# Editing a nanobody against an HNH nuclease domain-containing protein

Target, an HNH nuclease domain-containing protein (possibly one domain of it): MEIWRVVTSNNNYLVSNLGKIRHKKKKKALVPVYDKDGYQTVKLYRNGKYKTVKVHRIVAFEFCKGYDETKEVDHINRIRNDNRAVNLQWLTHAQNNARKAEHGK

Starting nanobody, numbered sequentially along the chain: QVKLEESGGGLVQAGGSLRLSCAASGRTSGLDYMGWFRQTPGKERELVAAISWRNGYTHYADSVKGRFTISRDNAKSTVYLQMNSLKPEDTAVYYCAADNLKIKEEYWGPGTQVTVSS

Predicted complex (target, then binder):
Amino acid sequence: MEIWRVVTSNNNYLVSNLGKIRHKKKKKALVPVYDKDGYQTVKLYRNGKYKTVKVHRIVAFEFCKGYDETKEVDHINRIRNDNRAVNLQWLTHAQNNARKAEHGK
Amino acid sequence: QVKLEESGGGLVQAGGSLRLSCAASGRTSGLDYMGWFRQTPGKERELVAAISWRNGYTHYADSVKGRFTISRDNAKSTVYLQMNSLKPEDTAVYYCAADNLKIKEEYWGPGTQVTVSS
């Protein structure tokens, strides 16, 4: 089941729990661009400017419990372009660092 | 591989309450979302409420926010829909649904009738 919510930070856009972002008035989802670390990004327009934002942060904010402004978003299966909400979680810096130190399991 | 069975539907007066249950059986360990859809004759099936099996996120249609509550019992592989302050507009067949997004499979219950009389 795909669920769509208004992006809280930019109400011209919708985000799905499957990691898609689209403008309210358009049928097609935005095509994301990868950053140097393999994370998906999109450019969102507001107030005459485009701003590059990370897809996983938008998805986690709208669909994952536990947001705190000091927390980071973690990909549970460690696949950085798998931005389905079920694969995302909010972690503290300490929790995220502990997961980075694990050997692939 | 996953079987869903709804219970708890029926006839209720406006302002009343019902609690729907959906028991999942089979290979439930891979489920990602469970939820409730409803359908009235001549209309498309609409999502009423959903719960993420893994991260606990809940979602509600605007028409039911504040009146309906979805919850889960992981030990019993069961989801519940507590429906309060029912309105005649809530009359529909309610379907339990579940999915495994990793293998793109979806599962549906047979549906249960909810009828709210004025």

Every structure and effect on binding described here is computed, with an interface score standing in for experiment.

## Round 1

Q: Binder Y33 in CDR1 rests against target M1, I3, N17 and V86, while D99 in CDR3 hydrogen-bonds to the M1 backbone. What do Y33H and D99E do?

A: They are expected to hurt, so the starting design remains the incumbent. No reliable pose emerges. A smaller, more polar ring may cover this largely hydrophobic patch poorly, or the longer acid may misplace its hydrogen bond.

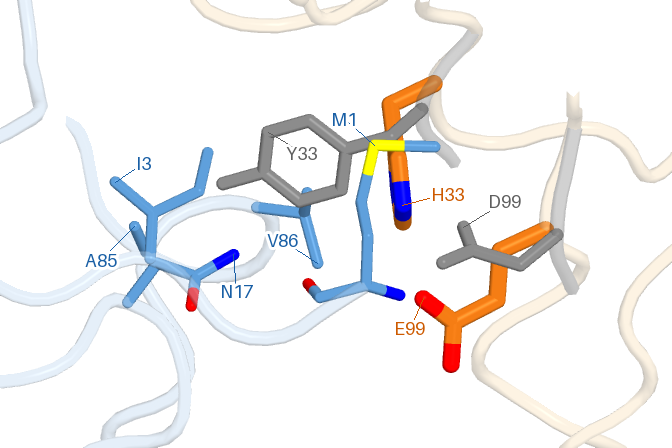
Y33H and D99E overlaid on the earlier pose near target M1, I3, N17 and V86, with old side chains gray, new ones orange and target residues blue. The close-ups each come from a single predicted structure, whose polar contacts are dashed; the description keeps to bonds found in a majority of the models.

## Round 2

Q: Binder Y57 in CDR2 touches target F63 and hydrogen-bonds to R5; L101 in CDR3 meets target L18. How do Y57H and L101W fare?

A: The variant is inferior by the score and cannot be placed with confidence. Tryptophan may be too bulky beside L18, but its effect cannot be separated from the histidine's.

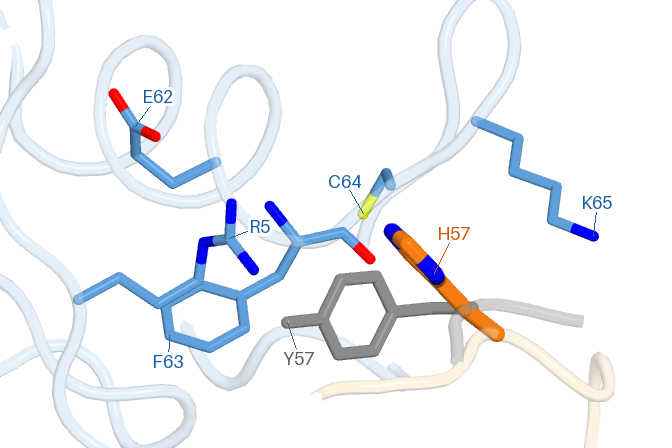
Y57H with target R5, F63 and K65.

## Round 3

Q: Binder S29 in CDR1 has no consistent target contact, and L101 leans on target L18. What follows from S29F and L101Q?

A: This design is far superior by the score and becomes the incumbent. F29 makes no lasting contact, while Q101 still meets L18. Elsewhere, binder Y57 gains contact with target K65, and binder H59 and E106 hydrogen-bond to target R5 and the M1 backbone, respectively. Glutamine may suit a partly polar site and let the interface settle, though an indirect effect of F29 is also possible.

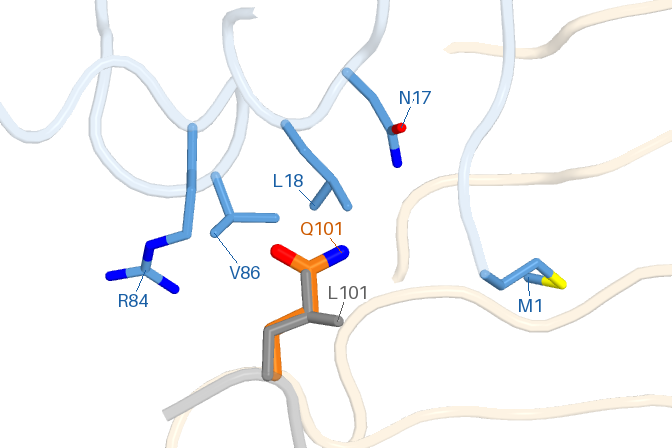
L101Q with target L18, R84 and V86.

## Round 4

Q: Binder Y33 covers target M1, I3, N17 and V86. Binder Y57 lies along target F63, C64 and K65 and bonds to R5. What happens with Y33N and Y57L?

A: The pair is expected to hurt. N33 retains only M1, and L57 touches R5 and F63. Binder Q101 gains hydrogen bonds, but H59 and E106 lose theirs, and framework L47 leaves target I3. Reduced coverage at position 33 is a plausible cause.

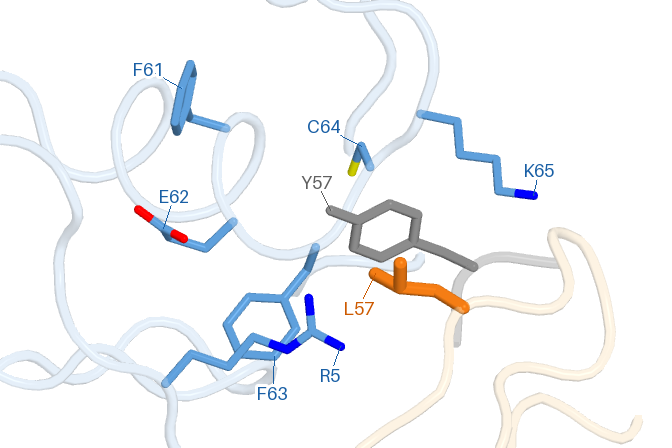
Y57L with target R5, F63, C64 and K65.

## Round 5

Q: Binder G35 in CDR1 grazes target M1, and G56 in CDR2 grazes target K65. What comes of adding side chains through G35R and G56S?

A: The result is far inferior by the score, with no dependable pose. There may be little room at position 35, or either glycine may allow a backbone shape that other residues resist.

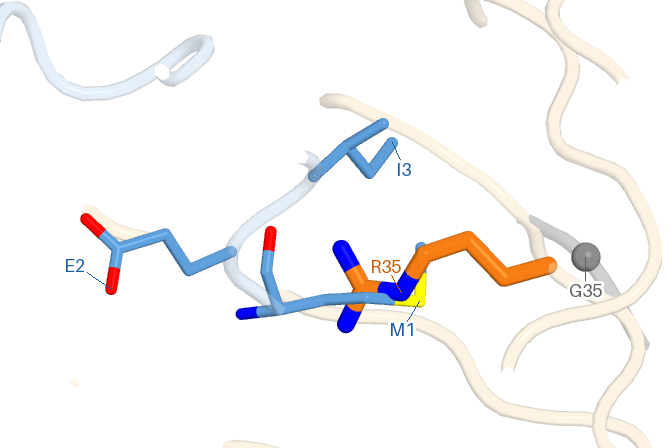
G35R overlaid on the earlier pose near target M1, E2 and I3.

## Round 6

Q: Binder N55 in CDR2 brushes target K65, while D99 sits against target M1 and bonds to its backbone. How do N55Q and D99N compare with the incumbent?

A: They are expected to hurt greatly, and the binding geometry is uncertain. D99N keeps the shape but removes the charge. Since M1 begins the modelled chain, an acid may be favored near its amino terminus.

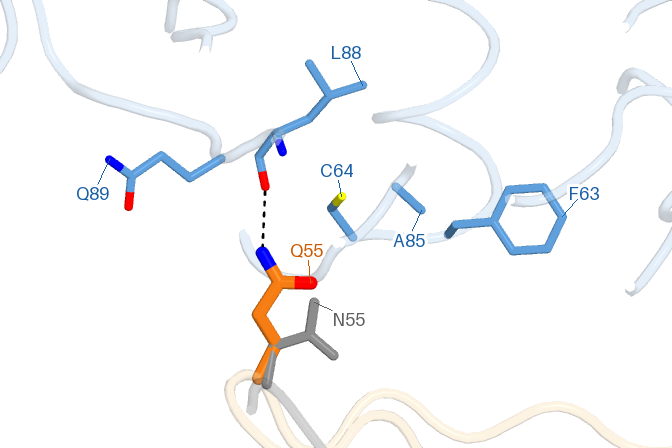
N55Q with target F63, A85 and L88.

## Round 7

Q: In the binder's CDR2, S52 has no stable target contact and T58 only skims target R5. What do S52I and T58A bring?

A: They are expected to help greatly, and both join the incumbent. I52 lightly touches target F63 and V86, while A58 has no regular partner. Binder R54 gains a hydrogen bond to the V86 backbone, and Q101 now meets target R84. Isoleucine suits those hydrophobic neighbors, but its contacts are so slight that the benefit may come from repositioned loops.

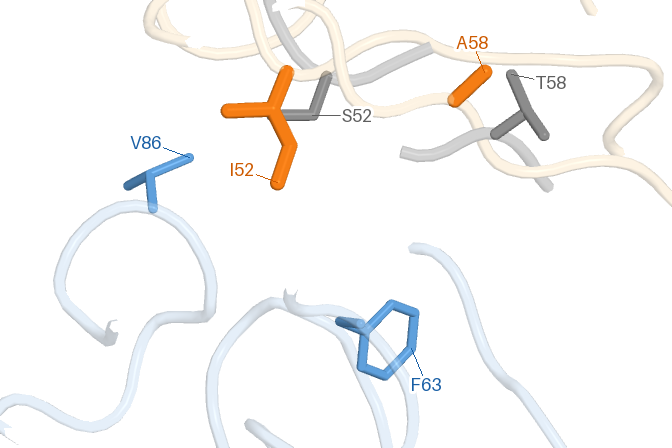
S52I and T58A with target F63 and V86.

## Round 8

Q: Binder N55 just reaches target K65, and A98 in CDR3 just reaches target M1. What is the effect of N55L and A98H?

A: By the score, the variant is far inferior. Without a trustworthy pose, contacts cannot explain why. Histidine might crowd the base of CDR3, or leucine might be poorly suited to an exposed turn.

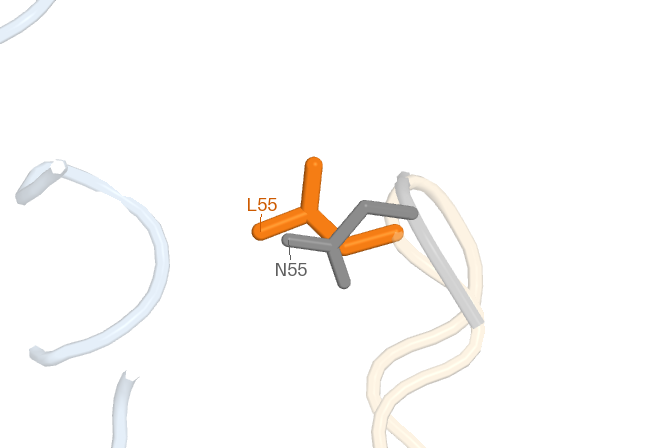
N55L, with no target residue near enough to draw.

## Round 9

Q: Binder G35 lies at the edge of target M1, whose backbone bonds to binder D99. What if G35S accompanies D99N?

A: The combination is expected to hurt badly and yields no convincing pose. D99N has now fared poorly with different partners, hinting that the charge matters, although even serine could be too large at position 35.

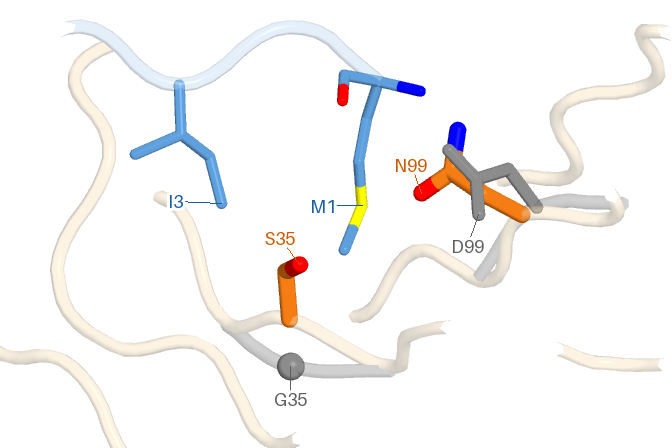
D99N and G35S overlaid on the earlier pose near target M1 and I3.

## Round 10

Q: Binder A50 in CDR2 lightly contacts target M1 and I3, and Y57 spans target F63, C64 and K65. Where do A50Y and Y57H lead?

A: To a design far inferior by the score. Y50 meets I3 and hydrogen-bonds to target R5, which binder H59 also touches, while H57 keeps only K65. Binder L47 loses I3, and Q101 stops resting on target R84. The added tyrosine may make its contacts at the cost of displacing others.

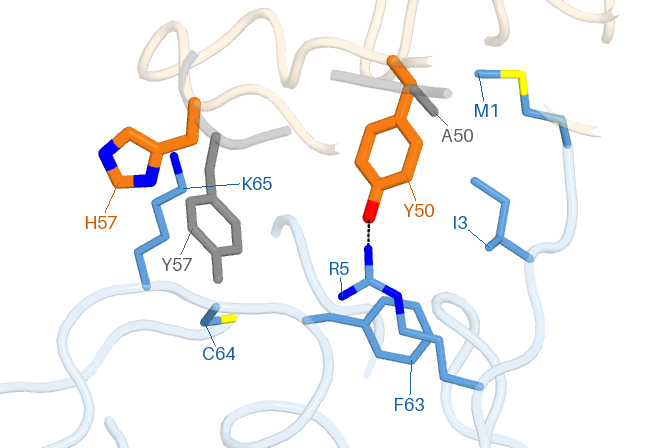
Y57H and A50Y with target I3, R5, F63 and K65.

## Round 11

Q: Binder G35 scarcely meets target M1, while Q101 contacts target L18 and R84, hydrogen-bonding to the latter. How do G35P and Q101W perform?

A: They are expected to hurt severely, and no pose is well supported. Proline may distort the strand. Tryptophan cannot accept a hydrogen bond as glutamine's amide does, and it also appeared in the inferior variant of round 2.

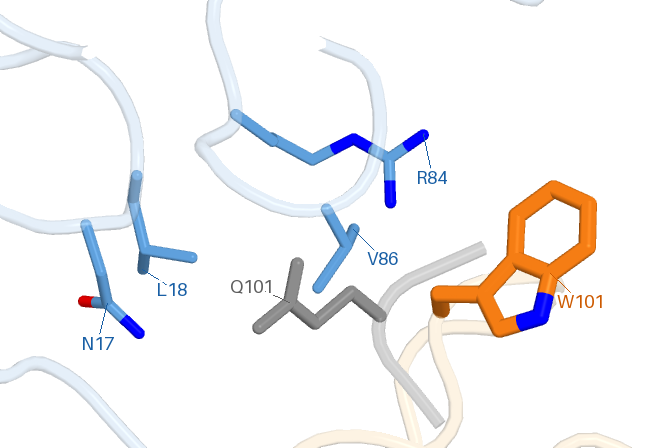
Q101W overlaid on the earlier pose near target L18 and R84.

## Round 12

Q: Binder Y33 contacts target M1, I3, N17 and V86, and H59 in CDR2 rests on target F63. What results from Y33T and H59Y?

A: The incumbent is superior by the score. T33 reaches only M1. Y59 keeps F63 and adds a hydrogen bond to its backbone, the backbone of binder N55 bonds to target K65, and Q101 meets V86. These additions apparently cannot replace the broad ring at position 33.

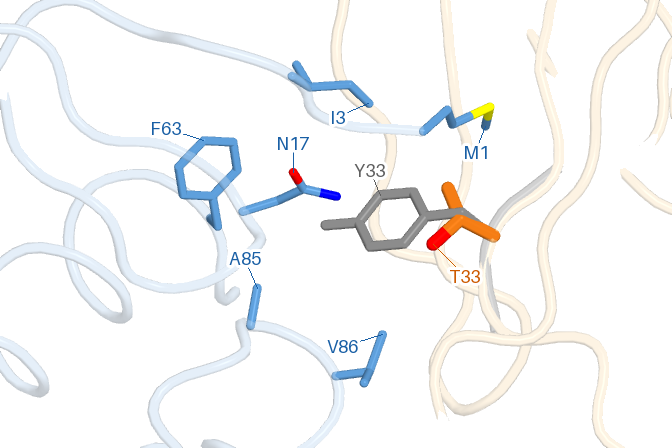
Y33T with target M1, I3, N17 and V86.

## Round 13

Q: Binder Y33 lies over the target patch around M1 and V86, and Y57 over target F63 to K65. What happens when Y33A and Y57I make both aliphatic?

A: The edits are expected to hurt a great deal, leaving the pose unresolved. Alanine probably cannot span the patch, consistent with the lost coverage seen for asparagine and threonine.

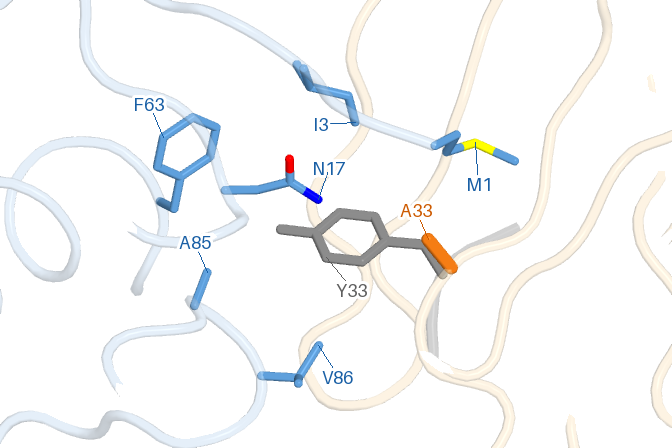
Y33A with target M1, I3, N17 and V86.

## Round 14

Q: Binder I52 brushes target F63 and V86, while Y57 contacts target F63, C64 and K65. What do I52L and Y57K change?

A: They make the design far inferior by the score. L52 settles against V86, and K57 keeps F63 and K65 but brings positive charge near target R5. Despite some new contacts elsewhere, binder Q101 trades its packing against target L18 and R84 for V86. Charge repulsion and this shift may both contribute.

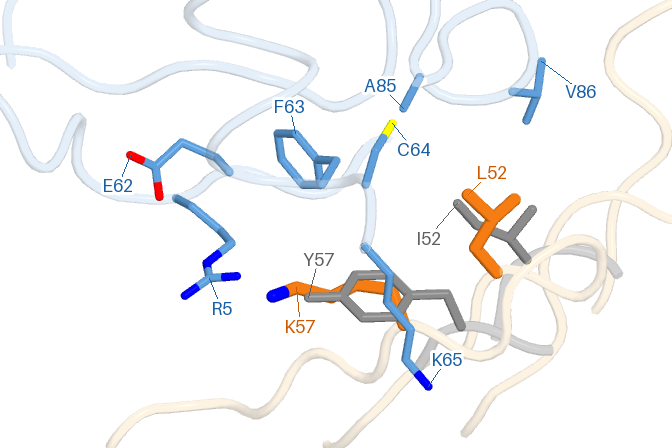
Y57K and I52L with target R5, F63, K65 and V86.

## Round 15

Q: Binder G35 has marginal contact with target M1. R54 in CDR2 lies against target I76 and hydrogen-bonds to the backbones of V86 and L88. How do G35K and R54F turn out?

A: The pair is expected to hurt substantially, and no credible pose is found. Phenylalanine cannot supply arginine's side-chain hydrogen bonds, though crowding at position 35 could also account for the result.

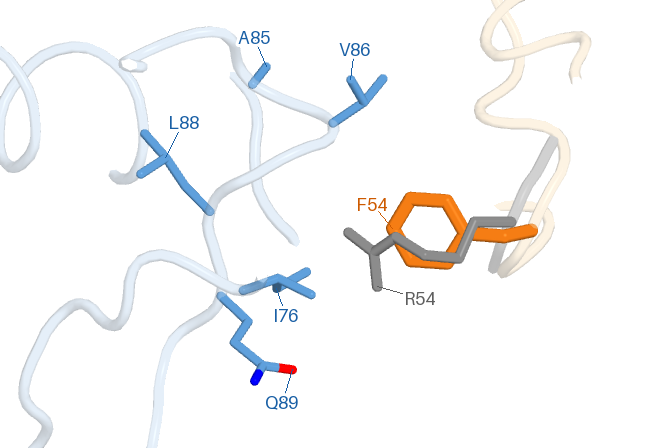
R54F overlaid on the earlier pose near target I76, V86 and L88.

## Round 16

Q: In the binder's CDR3, A97 skims target M1 and D99 bonds to its backbone. What about A97Y and D99L?

A: This variant is far inferior by the score, and its placement is uncertain. Leucine removes both charge and side-chain hydrogen bonding, while tyrosine may intrude on the space around M1.

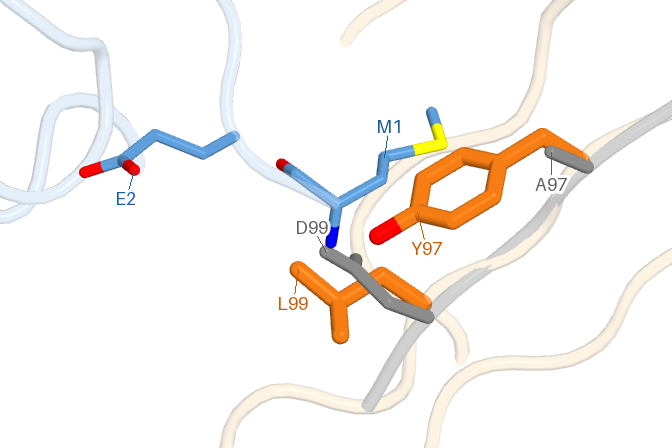
D99L and A97Y overlaid on the earlier pose near target M1 and E2.

## Round 17

Q: Binder N55 grazes target K65, and Y57 covers target F63, C64 and K65. What does shrinking both through N55S and Y57A do?

A: The variant is roughly level by the score, so the incumbent stays. A57 touches only K65, to which the S55 backbone now hydrogen-bonds. Binder I52 gains target A85, while R54 loses its bond to target V86. The ring at position 57 seems dispensable here, so earlier losses involving it may reflect the particular replacement or the accompanying edit.

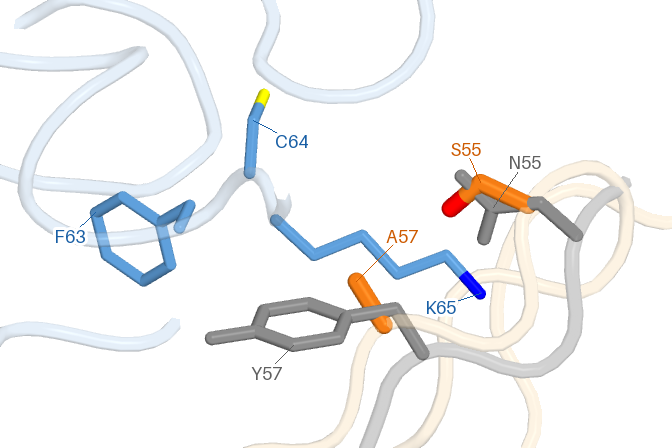
Y57A and N55S with target F63, C64 and K65.

## What this target wants

The best design comes from round 7 and carries S29F, S52I, T58A and L101Q. It is far superior to the start by the score, with a moderately confident predicted interface.

Final nanobody: QVKLEESGGGLVQAGGSLRLSCAASGRTFGLDYMGWFRQTPGKERELVAAIIWRNGYAHYADSVKGRFTISRDNAKSTVYLQMNSLKPEDTAVYYCAADNQKIKEEYWGPGTQVTVSS

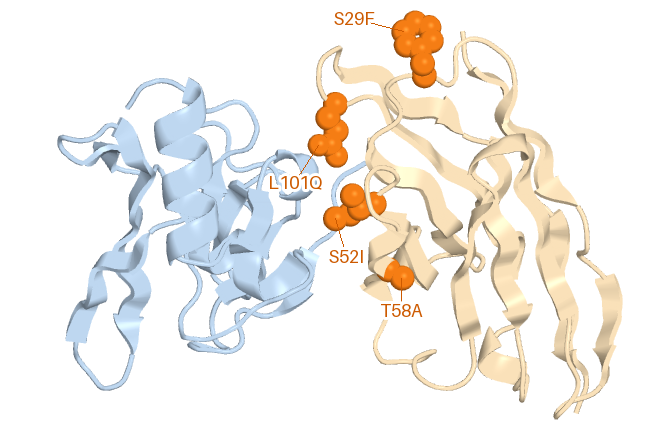
The final complex, with the target pale blue, the binder pale orange and side chains that differ from the start as orange spheres.

The predictions favor a binder that surrounds target M1. This means a broad aromatic at binder position 33, also reaching target I3, N17 and V86, and acidic D99 and E106 bonding to the M1 backbone. Hydrophobic framework residues F37 and L47 meet target M1 and I3, respectively.

Around this core, they favor binder R54 for hydrogen bonds to the target backbone, Q101 for both packing and polar contact at target L18 and R84, and I52 beside target F63 and V86. Binder Y57 and H59 also cover F63, although alanine is tolerated at 57 alongside N55S.

They disfavor shrinking binder Y33, replacing G35 or D99, adding bulk at 50, 97, 98 or 101, and placing more positive charge near target R5, which the binder's own K65 already approaches. Because every round pairs its edits, each single-position preference remains an inference.